# Substitutions in a nanobody directed at a DUF35 domain-containing protein

The target was a DUF35 domain-containing protein from unclassified Candidatus Rokubacteria.

Target sequence: MSPEPAAGGHVVDFVPVLFPPENLKGLGRYVSVLVKLDTGCQAFGVFRGDPERLRVGTRMVVAHVDAEPDVPFFDVA

Starting nanobody, numbered sequentially along the chain: QVQLQESGGGLVQAGGSLRLSCAVSGISVSTAAMYWYRQAPGKQRELVAIISLLSMTSYADSAKGRFTISRDNTKNTVYLQMDNLKPEDTAVYYCNARDGSDSYWGQGTQVTVSS

Modelled complex:
């Protein structure tokens, strides 16, 4: 049985978050990303890495989805 | 060649407002992430505001609730609206465009806030 493809897509836009909203302050510094998923939909999420690693077109995978905060986390593939 | 020209700075009383403009030529503001930085005398240059390609915005703690970054693609210009100015906002303000690995800077515009 072949594994299901990893959920992912590519970056269409991003912004480093300089001062996070209250519900996300526990993350420290992060990047808000807009990812066009392989399914064709777009999703906002969080990248907890160096923004220098991101470009429009960077391949991303869903790392996990937390219930708290309720957002997808993306990592560079 | 890419050029960025800041304007709109000047002397203003505390509590006042200014709108900075960054006129861009040689690239479209719709294809670059745009940044405002500032540098006060004797301090390191600090990032104040970001507007992404699709207009997601981010602000430094010192700017939140008082400053608004925006852009007008038809005028190829980025703005920084600064309200409720404080003496600690006194600095030279620079706009910066990042287009892939390229980075372009303006010459800066002086903002001086008197108490």
């Amino acid at each position: 049985m072949s594994p299901e493809p990893a959920a992912g897509g590519h970056v269409v836009d991003f912004v480093p978050v300089l001062f996070p909203p209250e519900n996300l302050k526990g993350l420290g510094r992060y990047v808000s990303v807009l990812v066009k998923l392989d399914t064709g939909c777009q999703a906002f999420g969080v990248f907890r890495g160096d923004p220098e690693r991101l470009r429009v077109g960077t391949r991303m995978v869903v790392a996990h989805v937390d219930a708290e905060p309720d957002v997808p986390f993306f990592d560079v593939a | 060649q890419v050029q960025l020209q800041e304007s709109g700075g000047g002397l203003v009383q505390a509590g006042g407002s200014l709108r900075l403009s960054c006129a861009v030529s040689g690239i479209s503001v719709s294809t670059a992430a745009m940044y405002w930085y500032r540098q006060a005398p004797g301090k390191q240059r600090e990032l104040v505001a970001i507007i992404s390609l699709l207009s997601m915005t981010s602000y430094a703690d010192s700017a939140k609730g008082r400053f608004t970054i925006s852009r007008d693609n038809t005028k190829n210009t980025v703005y920084l609206q600064m309200d409720n100015l404080k003496p600690e906002d006194t600095a030279v303000y620079y706009c910066n465009a990042r287009d892939g690995s390229d980075s372009y800077w303006g010459q800066g515009t002086q903002v001086t806030v008197s108490s």

All structures and changes in binding described here were computed, and none was observed experimentally.

## L53K/S58V/Y59M

The L53K/S58V/Y59M design was predicted to bind far more weakly than the starting nanobody. In the binder's CDR2, the Leu53 backbone had hydrogen-bonded to target Asp13, Ser58 had bonded to the backbone of target Pro16 and Leu18, and Tyr59 had grazed target Leu18 and Phe19. The variant could not be placed reliably, but valine's lack of a hydroxyl was one plausible cause.

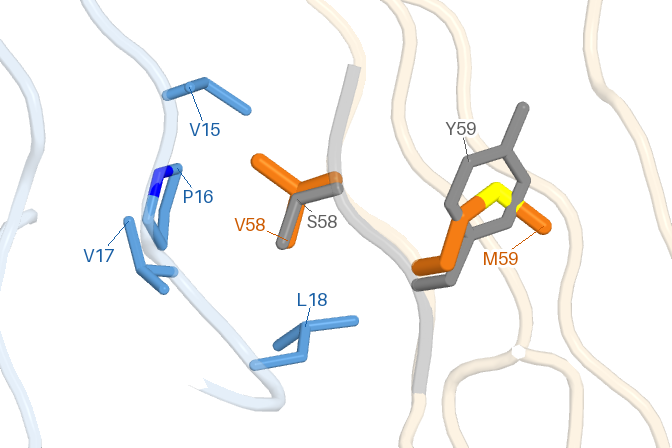
S58V and Y59M, overlaid on the earlier pose near target Val15 to Leu18, with old side chains gray, new ones orange and target residues blue. Dashes in these pictures mark polar contacts in a single prediction; the text counts only contacts that most of the models share.

## L53N/Y59W

L53N/Y59W was also far inferior by the score, and its position on the target was uncertain. Asparagine could in principle have kept the backbone bond to target Asp13, so the old contacts did not readily explain the loss.

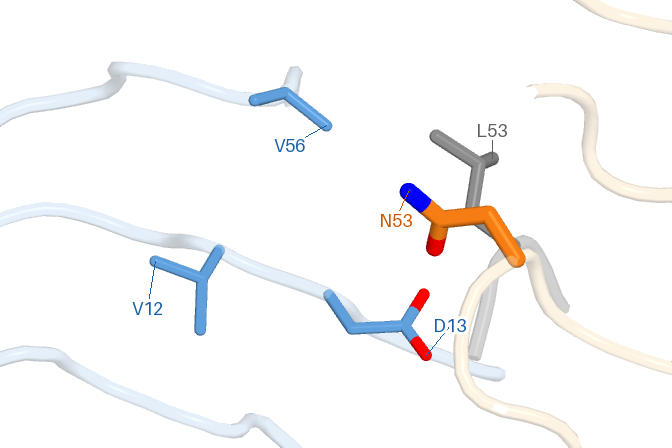
L53N beside target Val12, Asp13 and Val56.

## L54D/S58R

Predicted binding weakened greatly with L54D/S58R, and no dependable complex emerged. Binder Leu54 had rested against target Asp13 and bonded to it through the backbone. Aspartate there may have repelled that carboxylate, while arginine was probably too long to reproduce the bonds of Ser58.

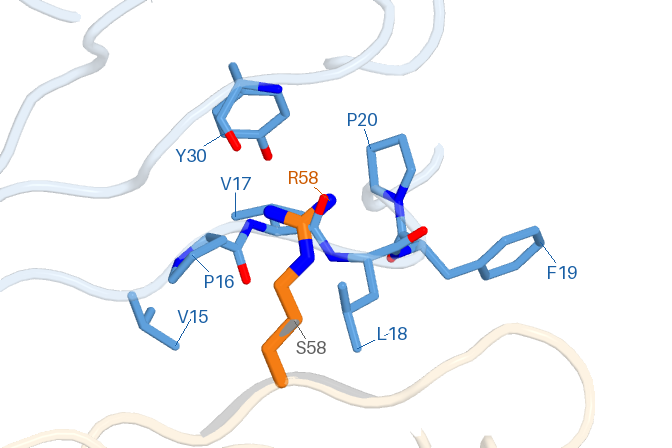
S58R, overlaid on the earlier pose, with target Val15 to Pro20 and Tyr30.

## S52K/L53K

S52K/L53K scored far below the starting design. Binder Ser52 and the Leu53 backbone had both hydrogen-bonded to target Asp13. Although lysines might seem to suit an aspartate, the binding mode became unclear, suggesting that close hydrogen-bond geometry mattered more than opposite charge.

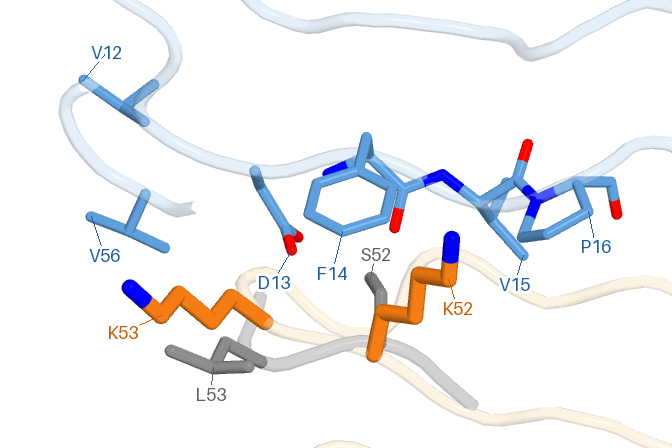
S52K and L53K, overlaid on the earlier pose, with target Val12 to Pro16 and Val56.

## L54H/Y59W

With L54H/Y59W, the nanobody was expected to bind much more weakly, and its placement was unresolved. A polar ring may have fitted against target Asp13 less well than Leu54 had, though the bulkier residue at binder position 59 could also have contributed.

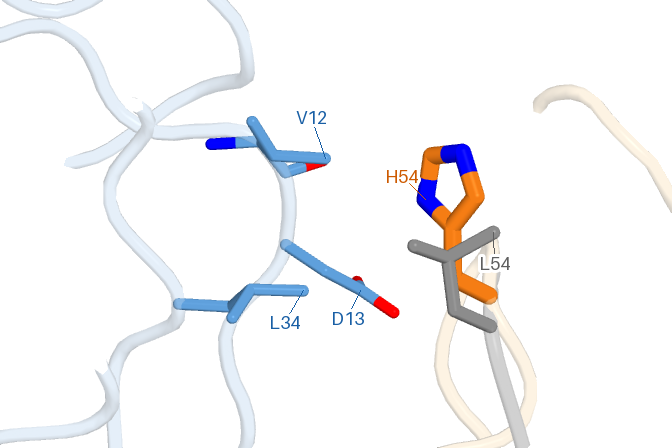
L54H near target Val12, Asp13 and Leu34.

## S28P/S101D

S28P/S101D was predicted to bind more tightly and became the current lead. In CDR3, Ser101 had made no persistent contact, whereas Asp101 formed a salt bridge with Arg55 in a target loop. Position 28, in CDR1, made no lasting contact before or after. The new charge pair was the likelier source of the gain, although proline might have helped by stiffening its loop.

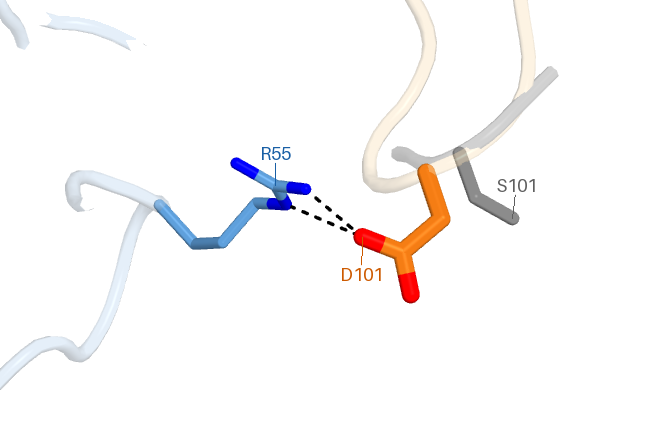
S101D with target Arg55.

## Y59W/R98V

Y59W/R98V was far inferior to the current lead by the score. Binder Trp59 gained a backbone-to-backbone hydrogen bond with target Phe19, but Val98 made no stable contact where Arg98, in CDR3, had formed a salt bridge with Glu52 on a target helix. Losing that pair may have outweighed the new bond, or tryptophan may itself have been unfavorable.

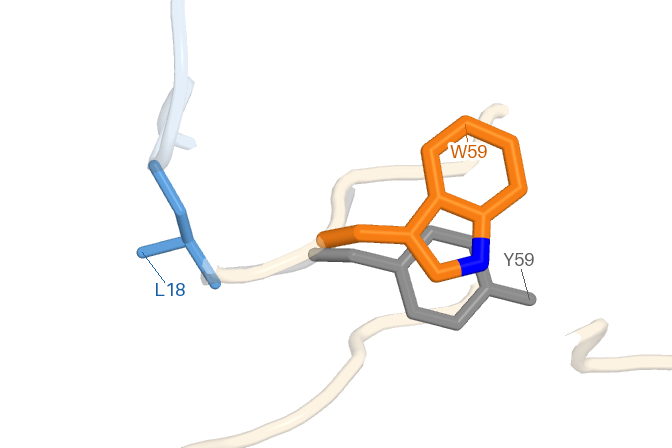
Y59W next to target Leu18.

## S52P/L53P/S55R

A large drop in predicted binding followed S52P/L53P/S55R, which could not be positioned with confidence. Proline has neither a hydroxyl nor a backbone NH, so binder positions 52 and 53 probably could no longer donate hydrogen bonds to target Asp13. Binder Ser55 had only brushed that residue.

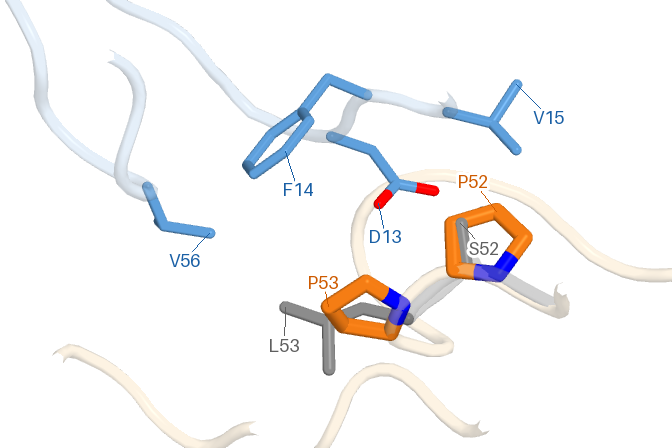
S52P and L53P, overlaid on the earlier pose, with target Asp13 to Val15 and Val56.

## T57S/S58D/G100N

T57S/S58D/G100N fell far behind the current lead in score and gave no trustworthy arrangement. Binder Thr57 and Gly100 had only skimmed target Val15 and Arg55, respectively. Suspicion therefore fell on Asp58, whose carboxylate could not donate a hydrogen bond to the target backbone as serine could.

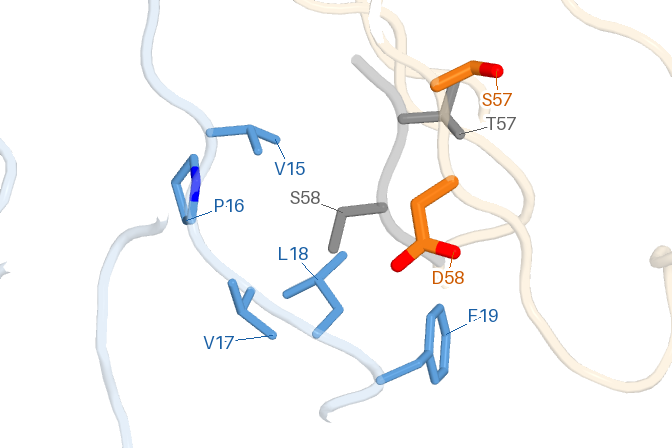
S58D and T57S alongside target Val15 to Phe19.

## I50N/L53I

I50N/L53I was predicted to bind much more weakly, with an ill-defined interface. Binder Ile50, in CDR2, had lain against target Val15, Pro16 and Leu18, a nonpolar patch likely to suit asparagine poorly. Branching close to the backbone at Ile53 might also have disturbed the bond to target Asp13.

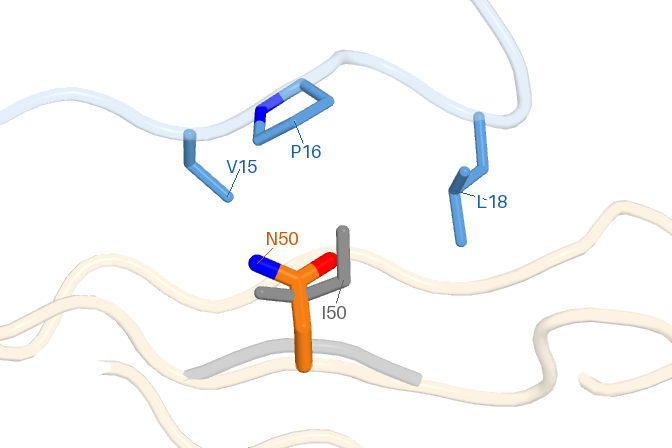
I50N, overlaid on the earlier pose, with target Val15, Pro16 and Leu18.

## M34F/S55G/T57I

M34F/S55G/T57I was superior by the score and replaced the current lead, retaining S28P/S101D. The contacts did not explain the gain: binder position 34, in CDR1, still had no regular partner on the target, and positions 55 and 57 still only grazed target Asp13 and Val15. Glycine may have eased the CDR2 turn, or the nonpolar residues may have steadied the binder, but their effects were not separated.

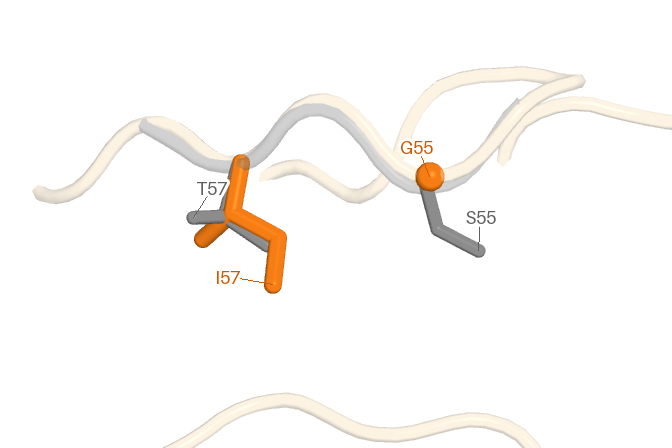
S55G and T57I, with no target residue near enough to be drawn.

## I50W/L53E

Computed binding was far weaker for I50W/L53E than for the new lead, and the complex was poorly determined. Tryptophan may have been too large for the space Ile50 filled against target Val15, Pro16 and Leu18, while Glu53 would have brought a like charge toward target Asp13.

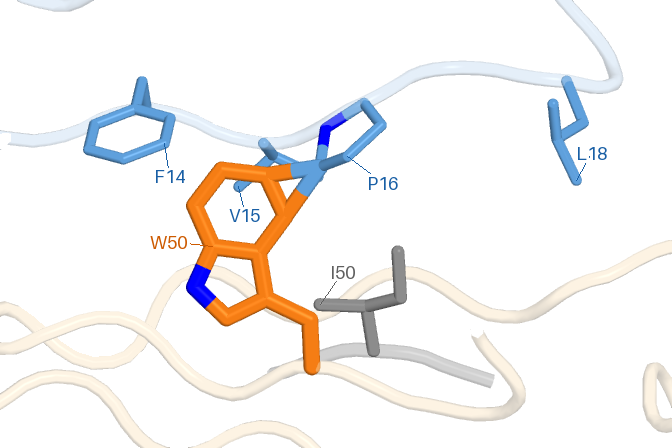
I50W with target Phe14, Val15, Pro16 and Leu18.

## S52T/S58T/Y59F

S52T/S58T/Y59F proved far inferior by the score and had no reliable placement, despite its conservative chemistry. Threonine kept the hydroxyls that had bonded to target Asp13 and to the backbone of target Pro16 and Leu18, but its extra methyl may have crowded either site. Removal of the binder's Tyr59 hydroxyl could also have mattered.

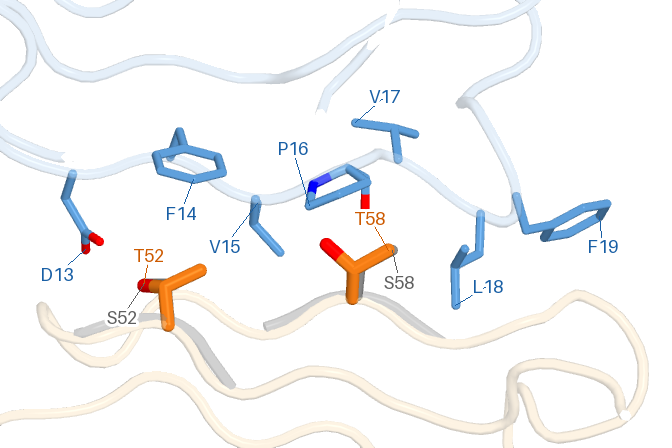
S58T and S52T, overlaid on the earlier pose, along target Asp13 to Phe19.

## Y35F/L54F/D101L

The Y35F/L54F/D101L design was expected to bind far more weakly, and its orientation was uncertain. Leu101 could not form the salt bridge with target Arg55, and phenylalanine may have been too bulky to replace Leu54 against target Asp13. Binder Tyr35, in CDR1, had touched target Phe14 and Pro16 only lightly.

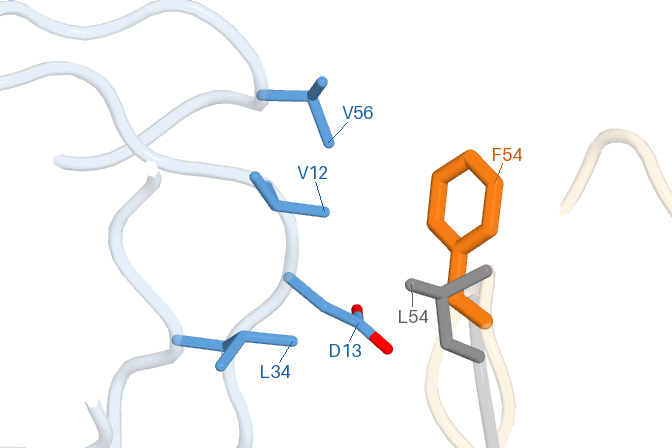
L54F among target Val12, Asp13, Leu34 and Val56.

## Y35W/I50T

Y35W/I50T scored far lower than the current lead. Binder Trp35 made firmer contact than tyrosine had, resting on target Pro16 and Pro51. Thr50, however, kept only target Pro16 and lost Val15 and Leu18. The added aromatic surface apparently did not make up for poorer coverage of that nonpolar patch.

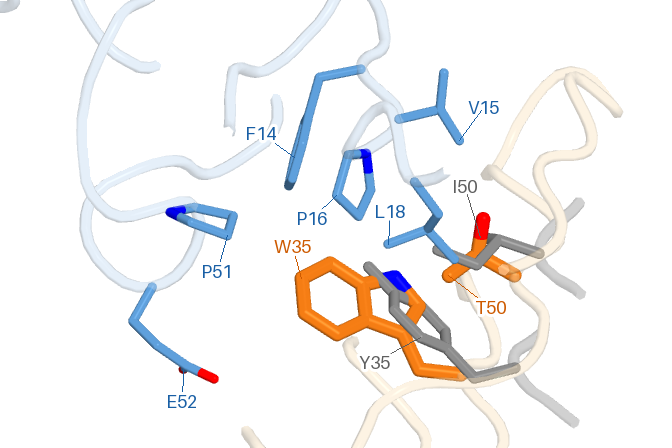
I50T and Y35W with target Phe14 to Pro16, Leu18, Pro51 and Glu52.

## I50R/M56A

I50R/M56A greatly weakened predicted binding and left the binding mode unresolved. Binder Met56, in CDR2, had spanned target Asp13, Phe14, Val15 and Phe44, a reach alanine could hardly match. Arg50 would also have set a charge against the nonpolar patch that isoleucine had covered.

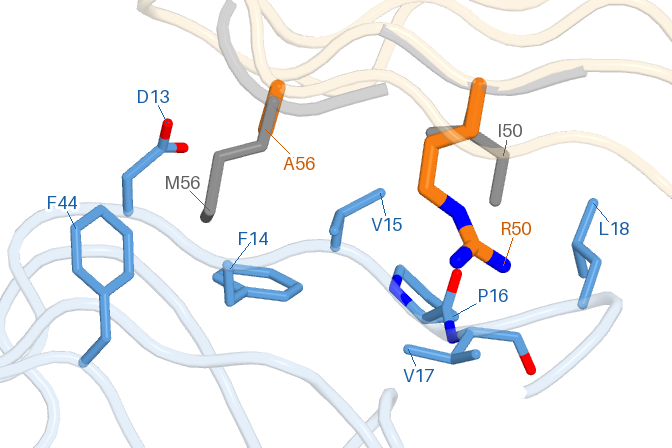
M56A and I50R, overlaid on the earlier pose, with target Asp13 to Leu18 and Phe44.

## M56Y/D101N

M56Y/D101N was inferior to the current lead by the score. Binder Tyr56 kept contact with target Phe44 but lost Asp13, Phe14 and Val15, perhaps because a rigid ring could not follow the surface as methionine had. Asn101 made a hydrogen bond to target Arg55 in place of the salt bridge, and the binder's Gly100 backbone gained another to the same arginine, which may have softened the loss.

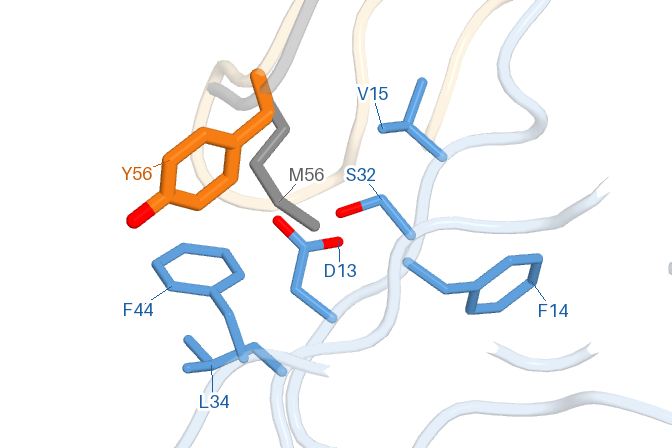
M56Y with target Asp13 to Val15, Ser32, Leu34 and Phe44.

## S52K/L53H

S52K/L53H was predicted to bind far more weakly and could not be placed with any certainty. Both substitutions altered binder residues that had hydrogen-bonded to target Asp13. As in the earlier Lys52 design, a long cationic side chain seemed a poor replacement for serine, though position 53 had again changed with it.

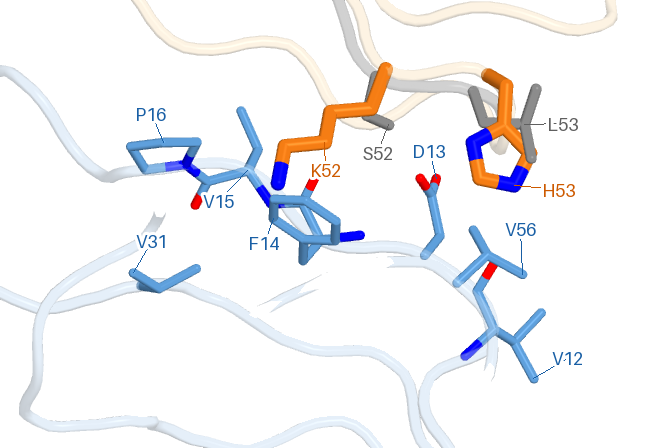
S52K and L53H, overlaid on the earlier pose, with target Val12 to Pro16, Val31 and Val56.

## S52R/S58A

For S52R/S58A, the score was far inferior and the modelled complex unreliable. Ala58 lacked the hydroxyl that had bonded to the backbone of target Pro16 and Leu18, and Arg52 was probably too large to take serine's place beside target Asp13.

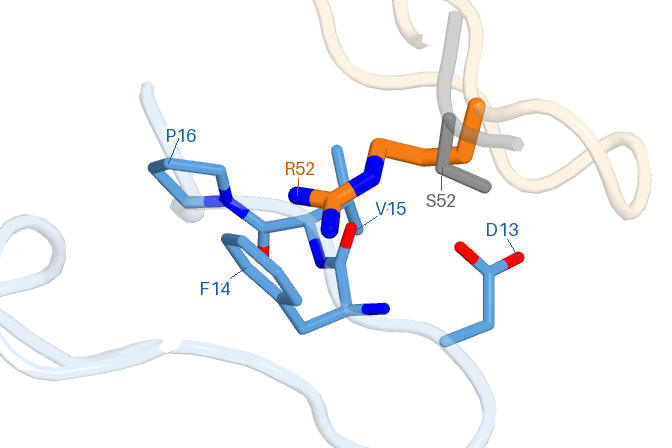
S52R, overlaid on the earlier pose, with target Asp13 to Pro16.

## The final design and the preferences of the target

The best design carried S28P/M34F/S55G/T57I/S101D. It was predicted to bind far more tightly than the starting nanobody, with an interface modelled at moderate confidence.

Final sequence: QVQLQESGGGLVQAGGSLRLSCAVSGIPVSTAAFYWYRQAPGKQRELVAIISLLGMISYADSAKGRFTISRDNTKNTVYLQMDNLKPEDTAVYYCNARDGDDSYWGQGTQVTVSS

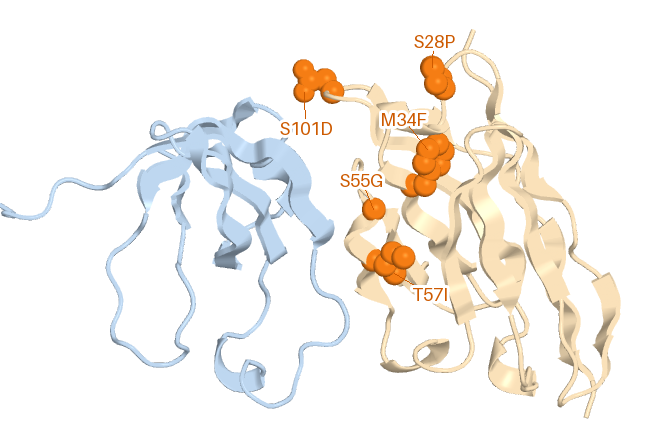
The final complex, with the target pale blue, the binder pale orange and side chains that differ from the start as orange spheres.

The predictions favored keeping the CDR2 contacts along target Asp13 to Leu18. Target Asp13 was held by binder Ser52 and the backbones of Leu53 and Leu54, while binder Ser58 bonded to the backbone of target Pro16 and Leu18. Both serine sites appeared to need a small, unbranched hydroxyl side chain. Medium-sized nonpolar residues supplied the packing, with binder Ile50 on target Val15, Pro16 and Leu18, and flexible Met56 across target Asp13 to Val15 and Phe44. From the framework, Leu47 met target Leu18, and Asp61 and Lys64 lay against target Phe19, although these three were never varied.

In CDR3, the predictions favored complementary charges, with binder Arg98 opposite target Glu52 and binder Asp101 opposite target Arg55. Improvements came from designs that changed only positions with little or no prior contact. Because substitutions were always combined, the preference at any one position remained an inference. On that evidence, the changes to avoid were removing either salt bridge, placing polar, charged or oversized residues at binder position 50, and replacing Ser52, Leu53, Leu54, Met56, Ser58 or Tyr59, even with close chemical relatives.